The target was a bacterial PEGA domain-containing protein: MRIEITPKEPMHLRVRYNGKIIWDETLEPGKHDIEVEHPKTCGTAELSLVEDDDSEFPIASAEYGDCKCDGGHTA

The starting antibody Fv, with its heavy (HC) and light (LC) chains each numbered sequentially, was: VH: DVQLKQSGSSLVQPSQSLSVTCTVSGFSLTDYLVHWVRQSPGKGLEWLGVIKRDGGAKYNAAFISRLSITKDNSKSQVFFKMNSLQARDTAIYYCARIERLEESTGALAYWGQGTSVTVSS VL: DIQVTQTPSSLSASLGGKVTITCKTSQDIFYGLAWYQHKPGKGPRLLIHYLSNLAPGIPSRFSGSGSGRDYSFSISNLEPEDIATYYCLQYVRGYTFGGGTKLEIK

Folding the sequences together gives this model.
Amino acid sequence: MRIEITPKEPMHLRVRYNGKIIWDETLEPGKHDIEVEHPKTCGTAELSLVEDDDSEFPIASAEYGDCKCDGGHTA
Amino acid sequence: DVQLKQSGSSLVQPSQSLSVTCTVSGFSLTDYLVHWVRQSPGKGLEWLGVIKRDGGAKYNAAFISRLSITKDNSKSQVFFKMNSLQARDTAIYYCARIERLEESTGALAYWGQGTSVTVSS
Amino acid sequence: DIQVTQTPSSLSASLGGKVTITCKTSQDIFYGLAWYQHKPGKGPRLLIHYLSNLAPGIPSRFSGSGSGRDYSFSISNLEPEDIATYYCLQYVRGYTFGGGTKLEIK
Repeated sequence: MRIEITPKEPMHLRVRYNGKIIWDETLEPGKHDIEVEHPKTCGTAELSLVEDDDSEFPIASAEYGDCKCDGGHTA
Repeated sequence: DVQLKQSGSSLVQPSQSLSVTCTVSGFSLTDYLVHWVRQSPGKGLEWLGVIKRDGGAKYNAAFISRLSITKDNSKSQVFFKMNSLQARDTAIYYCARIERLEESTGALAYWGQGTSVTVSS
Repeated sequence: DIQVTQTPSSLSASLGGKVTITCKTSQDIFYGLAWYQHKPGKGPRLLIHYLSNLAPGIPSRFSGSGSGRDYSFSISNLEPEDIATYYCLQYVRGYTFGGGTKLEIK
């Protein structure tokens, strides 16, 4: 997953792959261009803003691999 | 082992204050936040607030005028205080924490045993 | 603030049956949904987090799904131990529980 972002203030970001944390960084203000490596298994990467109350606000998601099973939102 | 142990049950008269202490073990209050949730017959589970790493608190807007959450990191204790209790505040009060970081979501996974609070008439 | 509306408020079902509970949200919460079981005398038990992921030790007869503003939780092959109140939780913007569903088994 590629992340291109220019925060105006420190920003705590997290990427989850099928719910598991694969990347977690606080980005200082300025331009960032980051490639986040993910497992080769079928899955969804979700980029979130980590809030200071433990909540996570999703910013973007991407699906990887050839997922012929159920959609990511079913049982 | 992660544990959250709460002070015991209370009988509180109307207009009085509730104080609950949550003593944690198996983790540091500098690493994890502690949330407060209650279960009442009228409204089920309600999120009340959280004590942050820096010692600041965030509160549910419905409770902010009468709620105070503080902590002592060195004693591994979180202090919950709620003022001006009425009958509708009869509930079980819980402290809670998210899952360990490597498997964490924002979901609350570890819970105290609960503190039963009855507001008498 | 995200509003969460959970339906139904109560529900009765037969042993071995299947039930489905829904939560509707005032905005898209993506994967930021959890489901809890609450029994008298016990703390809430996390069943499902990240929309559909089973918490450790939770049997696969519990399931979660949904997208957008509409989310579902199901229990199949109902057992007597499933008598409880069930809640959804959104944790995308602050923390908001649904109103709960009391499950009875006849």

All structures and outcomes described here were predicted by computation, and none was tested in the laboratory.

Round 1 put valine in place of LC Leu51 and alanine in place of LC Tyr91. Leu51, in CDR-L2, had no stable target contact, while Tyr91, in CDR-L3, shared a main-chain hydrogen bond with target Glu56. The modelled interface deteriorated, and the starting design remained the parent, the best design so far. The variant could not be placed reliably. Alanine can form the same backbone bond, so the ring may have helped to shape the loop, although the Leu51 replacement could equally have been responsible.

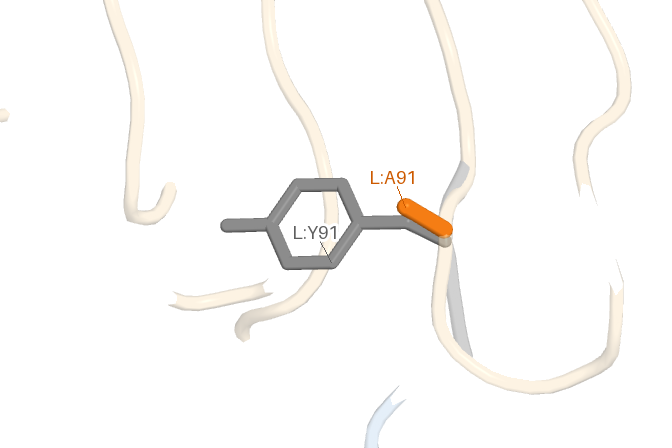
Alanine in place of LC Tyr91, overlaid on the parent's pose, with the old side chain gray, the new one orange and no target residue (otherwise blue) near enough to draw. In every panel, a dashed line is a polar contact in that particular model; the text counts only contacts that most of the models share.

In round 2, isoleucine took the place of the non-contacting LC Leu51, and methionine that of LC Val92, which rested against target Phe57 and Pro58. The modelled interface deteriorated relative to the parent. No dependable binding mode emerged, but a long, flexible methionine may have fitted this hydrophobic patch less well than compact valine.

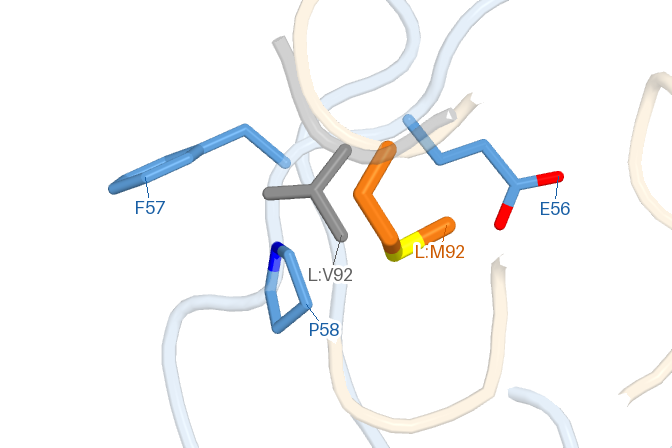
Methionine in place of LC Val92, with target Glu56, Phe57 and Pro58.

Round 3 combined histidine in place of LC Leu51 with phenylalanine in place of LC Tyr91, the backbone partner of target Glu56. The result was a poorer modelled interface, with an uncertain pose. Because every variant so far had altered Leu51, a role for that leucine in supporting the LC loops was plausible, though unproven.

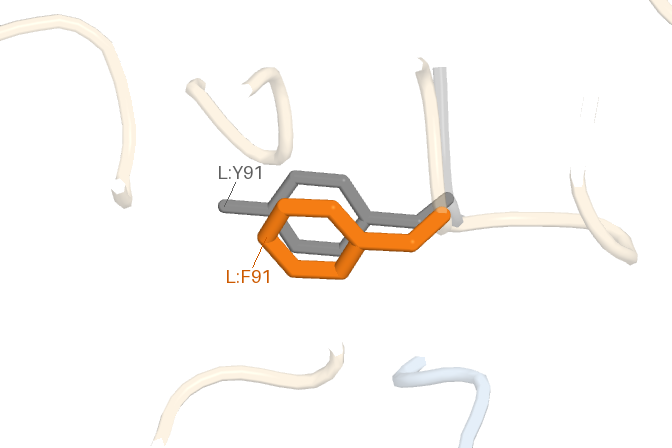
Phenylalanine in place of LC Tyr91, with no target residue near enough to draw.

Round 4 introduced asparagine in place of HC Lys58 and tyrosine in place of LC Gly94. The CDR-H2 lysine formed a salt bridge with target Asp53, and the CDR-L3 glycine grazed target Asp53 and Ser55. The modelled interface deteriorated, and the new contacts could not be assigned. Neutral asparagine could not have kept the ion pair, and tyrosine may have crowded the same target loop.

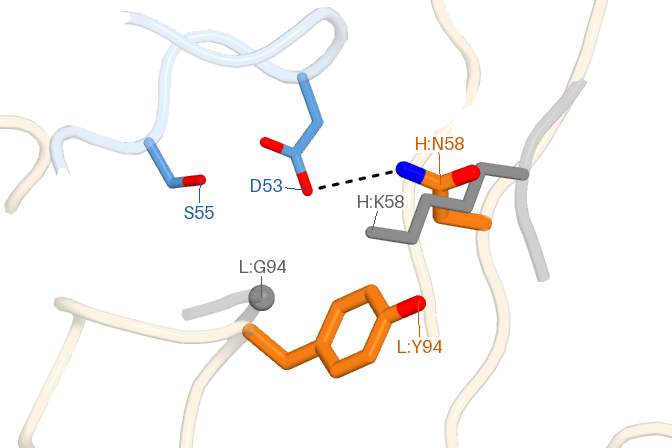
Asparagine in place of HC Lys58 and tyrosine in place of LC Gly94, with target Asp53 and Ser55.

Round 5 tested serine in place of HC Asp31, a CDR-H1 residue without a stable contact, and glutamine in place of LC Asn53, which brushed target Asn18 and Gly19 from CDR-L2. The modelled interface improved, and this variant became the parent. LC Gln53 hydrogen-bonded to the backbone of target Asn18, and LC Gly94 gained a backbone hydrogen bond to target Ser55. HC Ser31 made no lasting contact. Either glutamine's longer reach or the removal of a negative charge facing an acidic target could have helped.

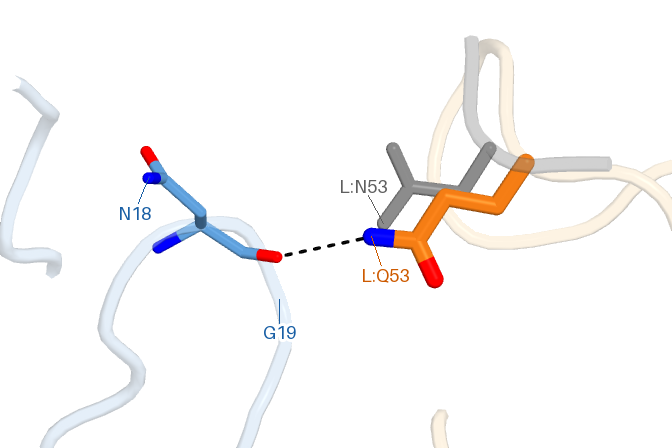
Glutamine in place of LC Asn53, with target Asn18 and Gly19.

Round 6 put lysine in place of HC Leu33 and serine in place of LC Tyr50. The CDR-H1 leucine lay against target Asp53 and Asp54; the CDR-L2 tyrosine covered target Arg16, Asn18 and Gly19 and hydrogen-bonded to Glu46. The modelled interface deteriorated sharply, leaving no trustworthy pose. Serine was probably too small to stand in for the ring, and lysine, despite its complementary charge, may not have fitted beside the aspartates.

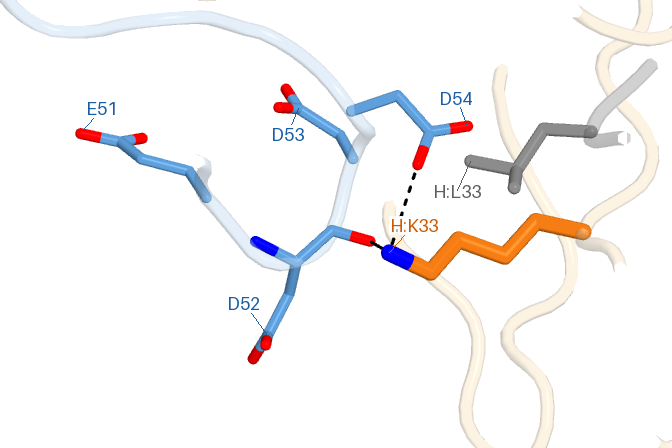
Lysine in place of HC Leu33, with target Glu51, Asp52, Asp53 and Asp54.

In round 7, serine in place of HC Thr105 accompanied phenylalanine in place of LC Tyr95. The CDR-H3 threonine lightly touched target Arg16 and Glu56, and the CDR-L3 tyrosine packed against target Asp54 and Ser55. The pair worsened the modelled interface. The binding geometry was unresolved, but this polar stretch of the target may have favored a ring bearing a hydroxyl.

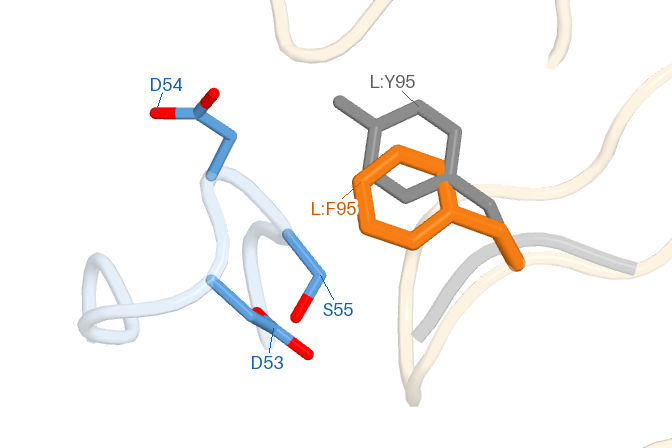
Phenylalanine in place of LC Tyr95, with target Asp53, Asp54 and Ser55.

Round 8 brought histidine in place of LC Phe30, which leaned on target Pro58 from CDR-L1, and alanine in place of LC Gly94, whose backbone bonded to target Ser55. A large deterioration of the modelled interface followed, and the Fv had no well-defined placement. Histidine may have been too polar a partner for proline, or the loop may have needed glycine's small size and conformational freedom.

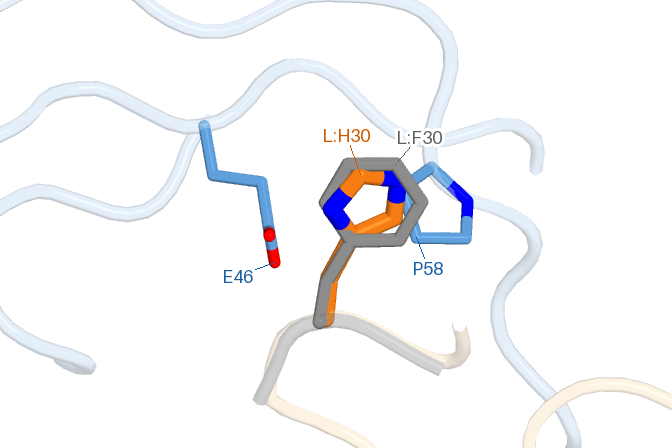
Histidine in place of LC Phe30, overlaid on the parent's pose, with target Glu46 and Pro58.

Round 9 tried tyrosine in place of HC Leu33, beside target Asp53 and Asp54, and arginine in place of LC Tyr50, which contacted target Arg16, Asn18, Gly19 and Glu46. The modelled interface deteriorated. HC Tyr33 retained the leucine's contacts and LC Arg50 formed a salt bridge with target Glu46, but the pose shifted, the former ring's packing disappeared and LC Gln53 lost its hydrogen bond. An ion pair apparently did not make up for these losses.

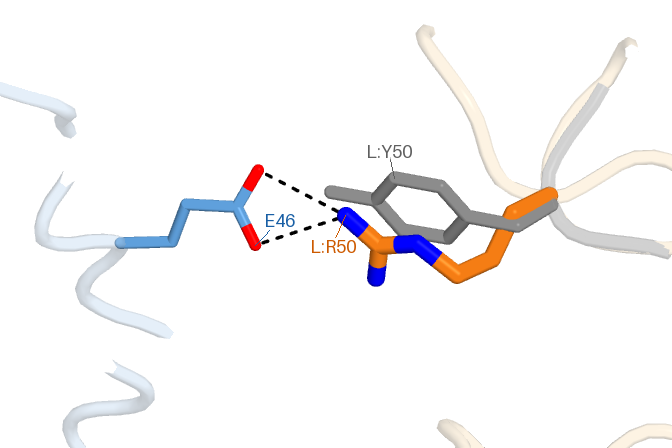
Arginine in place of LC Tyr50, with target Glu46 and the parent overlaid on the new pose.

Round 10 put glycine in place of HC Leu101, which skimmed target Ile21 from CDR-H3, and asparagine back in place of LC Gln53, which bonded to the backbone of target Asn18. The modelled interface improved, and both replacements were carried forward. HC Gly101 still only grazed target Ile21, but its neighbor Glu102 gained a main-chain hydrogen bond with that residue. The bonds acquired by LC positions 53 and 94 in round 5 were lost, so they seemed dispensable. Glycine may have let CDR-H3 settle against the target strand.

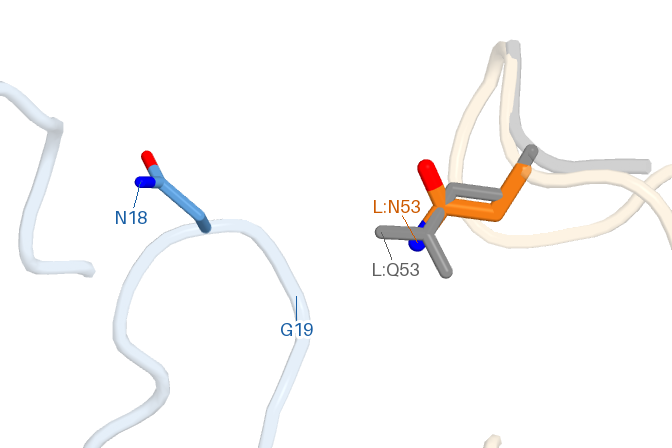
Asparagine in place of LC Gln53, with target Asn18 and Gly19.

Round 11 paired arginine in place of LC Tyr31 with proline in place of LC Gly94. Both old residues made marginal contacts, the CDR-L1 tyrosine with target Thr44 and Glu46, and the glycine with target Asp53 and Ser55. The modelled interface deteriorated markedly, and no reliable pose was obtained. Proline restricts the backbone and lacks an amide hydrogen, so it may have distorted CDR-L3, consistent with the setbacks that accompanied tyrosine and alanine there.

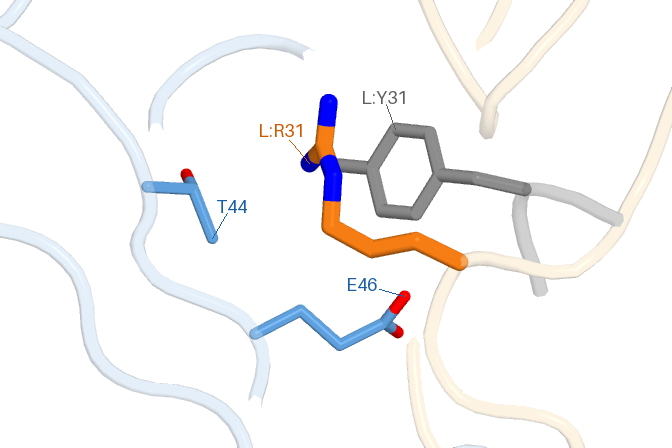
Arginine in place of LC Tyr31, with target Thr44 and Glu46.

Round 12 again used arginine in place of LC Tyr31, now with glutamate in place of HC Ser104, a CDR-H3 residue with a backbone hydrogen bond to target Arg16. This combination improved the modelled interface and became the parent. HC Glu104 kept that bond, formed a salt bridge with target Arg14 and packed against Ile21. LC Arg31 made no stable contact, and LC Val92 lost its packing on target Pro58. The new ion pair was the likeliest source of the gain, and the tolerance of arginine pointed to proline as the problem in round 11.

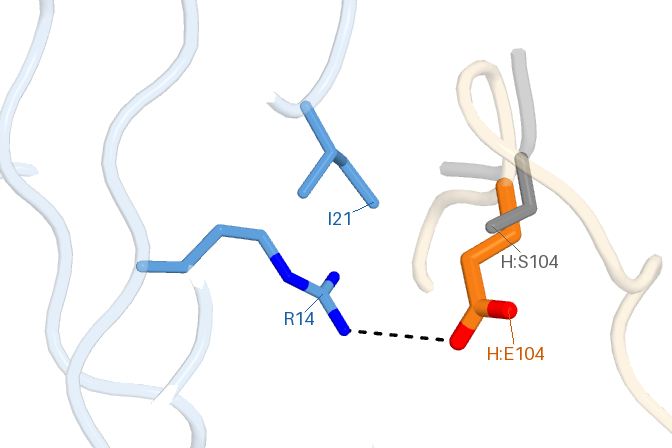
Glutamate in place of HC Ser104, with target Arg14 and Ile21.

Round 13 introduced asparagine in place of HC Leu33, which packed against target Asp53 and Asp54, and serine in place of HC Thr105, which brushed target Arg16 and Glu56. The modelled interface improved, and both were retained. HC Asn33 packed against target Asp54 and hydrogen-bonded to it and to the Asp52 backbone, suggesting that a short hydrogen-bond donor suited this acidic stretch. HC Ser105 only skimmed target Arg14, Arg16 and Glu56.

Elsewhere, LC Asn53 bonded to the backbone of target Gly19, and HC Glu104 packed against target Arg14 while approaching the like-charged Asp24. HC His35 lost its packing on target Asp54, and HC Glu102 its bond to target Ile21. The contributions of the two replacements could not be separated.

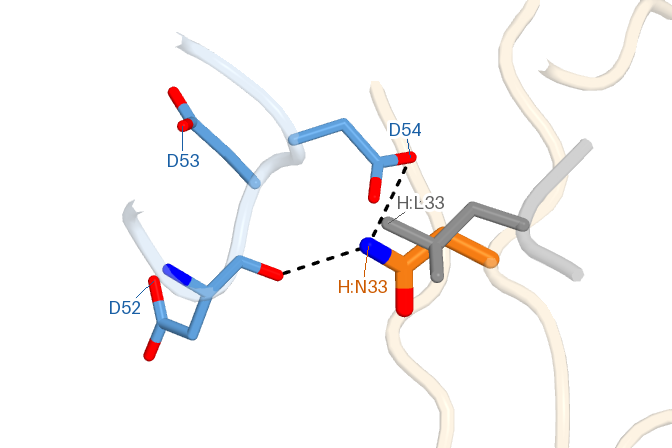
Asparagine in place of HC Leu33, with target Asp52, Asp53 and Asp54.

Round 14 restored serine in place of HC Glu104, the salt-bridge partner of target Arg14, and threonine in place of the lightly contacting HC Ser105. The modelled interface deteriorated substantially. Ser104 kept only the backbone bond to target Arg16, and Thr105 grazed target Arg16 and Glu56. HC His35 and Glu102 recovered their earlier contacts, but LC Asn53 and Tyr95 lost hydrogen bonds to the target backbone, and LC Tyr91 its packing on target Glu56. The ion pair probably outweighed any repulsion from target Asp24, although threonine may have shared the blame.

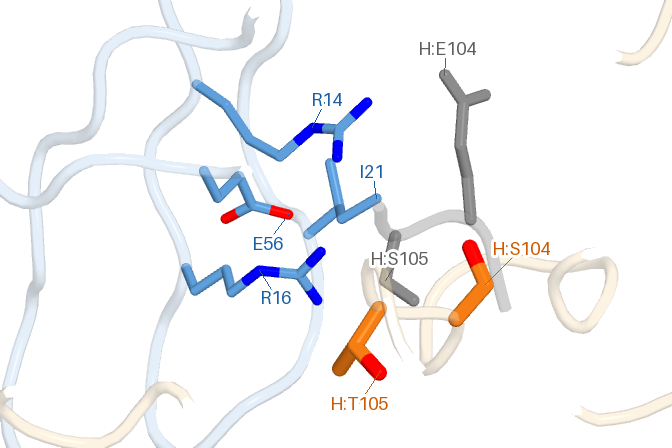
Serine in place of HC Glu104 and threonine in place of HC Ser105, with target Arg14, Arg16, Ile21 and Glu56.

Round 15 put arginine in place of LC Tyr91 and isoleucine in place of LC Tyr95. Tyr91 packed on target Glu56 and paired with its backbone, while Tyr95 lay against target Asp54 and Ser55 and bonded to the Asp54 backbone. The modelled interface became far poorer. The Fv adopted a different pose in which neither new residue held a contact, suggesting that one or both rings had anchored CDR-L3 along this strand.

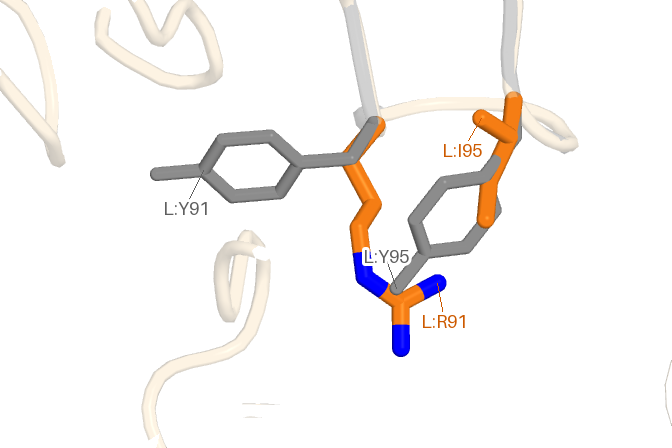
Arginine in place of LC Tyr91 and isoleucine in place of LC Tyr95, with the parent overlaid on the new pose and no target residue in drawing range.

Round 16 tested lysine in place of HC Glu104, which engaged target Arg14 and Arg16 near Asp24, and valine in place of HC Ser105, which grazed both arginines and target Glu56. The modelled interface deteriorated severely. The binding mode changed, and neither replacement touched the target consistently. Lysine was plausibly repelled by the arginines more than it was attracted to the aspartate, and branched valine may also have disturbed the loop.

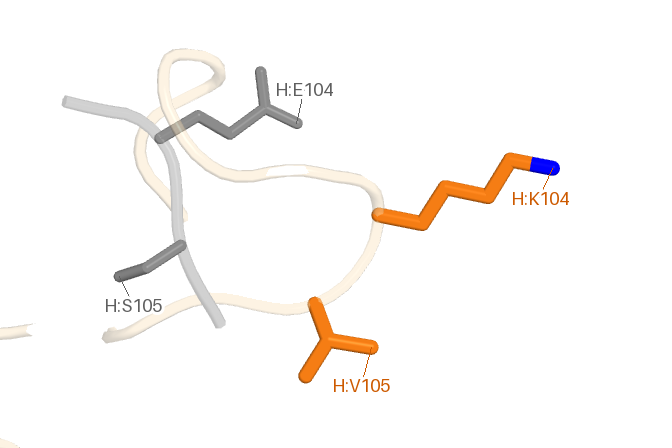
Lysine in place of HC Glu104 and valine in place of HC Ser105, with the parent overlaid on the new pose and no target residue close enough to show.

Round 17 combined threonine in place of HC Ser105, with its glancing contacts, and phenylalanine in place of LC Arg31, which in this parent formed a salt bridge with target Glu46. The modelled interface deteriorated greatly. In a shifted pose, LC Phe31 packed on target Glu46 without pairing its charge, and HC Thr105 brushed target Arg16 and Glu56. HC Glu104 no longer packed on target Arg14 or lay near Asp24, and LC Tyr95 lost its hydrogen bond. The missing salt bridge was a likely cause, but a branched residue at HC position 105 was also common to rounds 14 and 16.

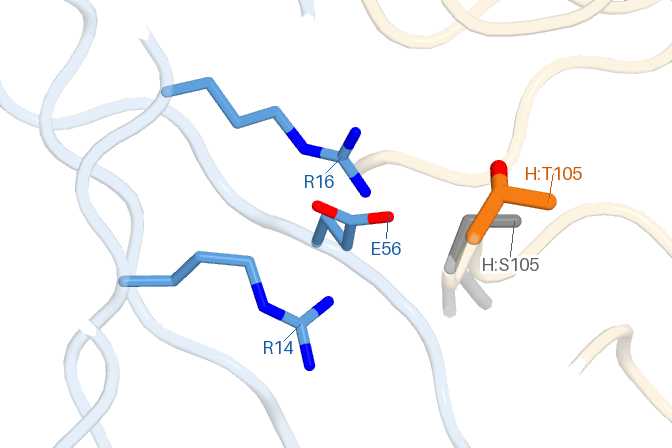
Threonine in place of HC Ser105, with target Arg14, Arg16 and Glu56.

Round 18 brought tyrosine in place of HC Ile98, which rested on target Asp54 from CDR-H3, and serine in place of LC Tyr50, which covered target Arg16, Gly19 and Glu46 and hydrogen-bonded to that glutamate. The modelled interface was much worse than the parent's. The pose moved, neither new residue kept a contact, and HC Glu104 lost its packing on target Arg14 and LC Asn53 its bond to target Gly19. As in rounds 6 and 9, removing Tyr50 was probably costly, though added bulk at HC position 98 may have contributed.

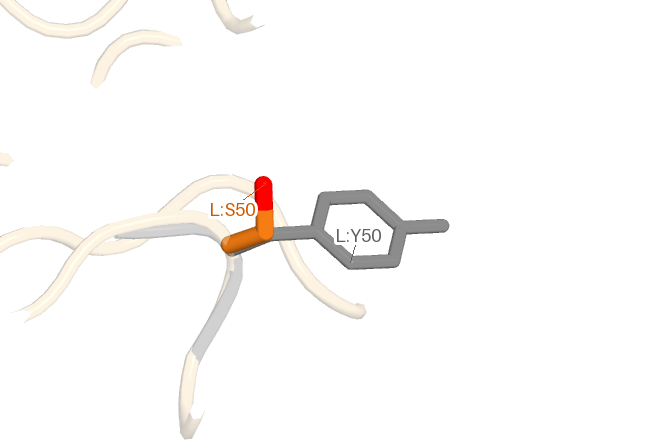
Serine in place of LC Tyr50, with the parent overlaid on the new pose and no target residue near enough to draw.

The round 13 design was the best overall, with a confidently modelled interface that was greatly improved over the start. It carried HC Ser31, Asn33, Gly101, Glu104 and Ser105, together with LC Arg31.

Its sequence was: VH: DVQLKQSGSSLVQPSQSLSVTCTVSGFSLTSYNVHWVRQSPGKGLEWLGVIKRDGGAKYNAAFISRLSITKDNSKSQVFFKMNSLQARDTAIYYCARIERGEEESGALAYWGQGTSVTVSS VL: DIQVTQTPSSLSASLGGKVTITCKTSQDIFRGLAWYQHKPGKGPRLLIHYLSNLAPGIPSRFSGSGSGRDYSFSISNLEPEDIATYYCLQYVRGYTFGGGTKLEIK

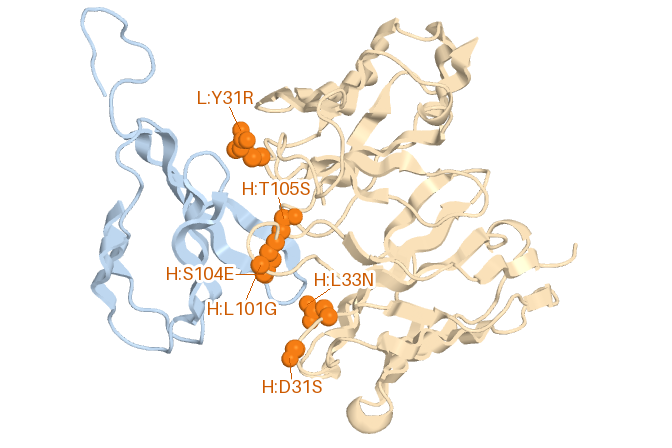
The whole final complex, with the target pale blue, the binder pale orange and side chains that differ from the start as orange spheres.

The predictions favored a binder that met the target's acidic Asp52 to Asp54 stretch with positive charges at HC Lys52 and Lys58, compact hydrogen-bonding groups at HC Asn33 and His35, and aliphatic packing from HC Ile98. Along the target strand from Asp54 to Pro58, they favored tyrosines at LC positions 91 and 95 and hydrophobic side chains at LC Phe30 and Val92. On the neighboring surface, HC Glu104 complemented target Arg14, LC Arg31 and Tyr50 engaged target Glu46, and LC Asn53 bonded to the backbone of target Gly19.

Disfavored variants removed the tyrosines at LC positions 50, 91 or 95, replaced LC Gly94 or Leu51, gave up established salt bridges, or put a branched residue in place of HC Ser105. Because replacements always came in pairs, these predicted preferences were firmest where several rounds agreed.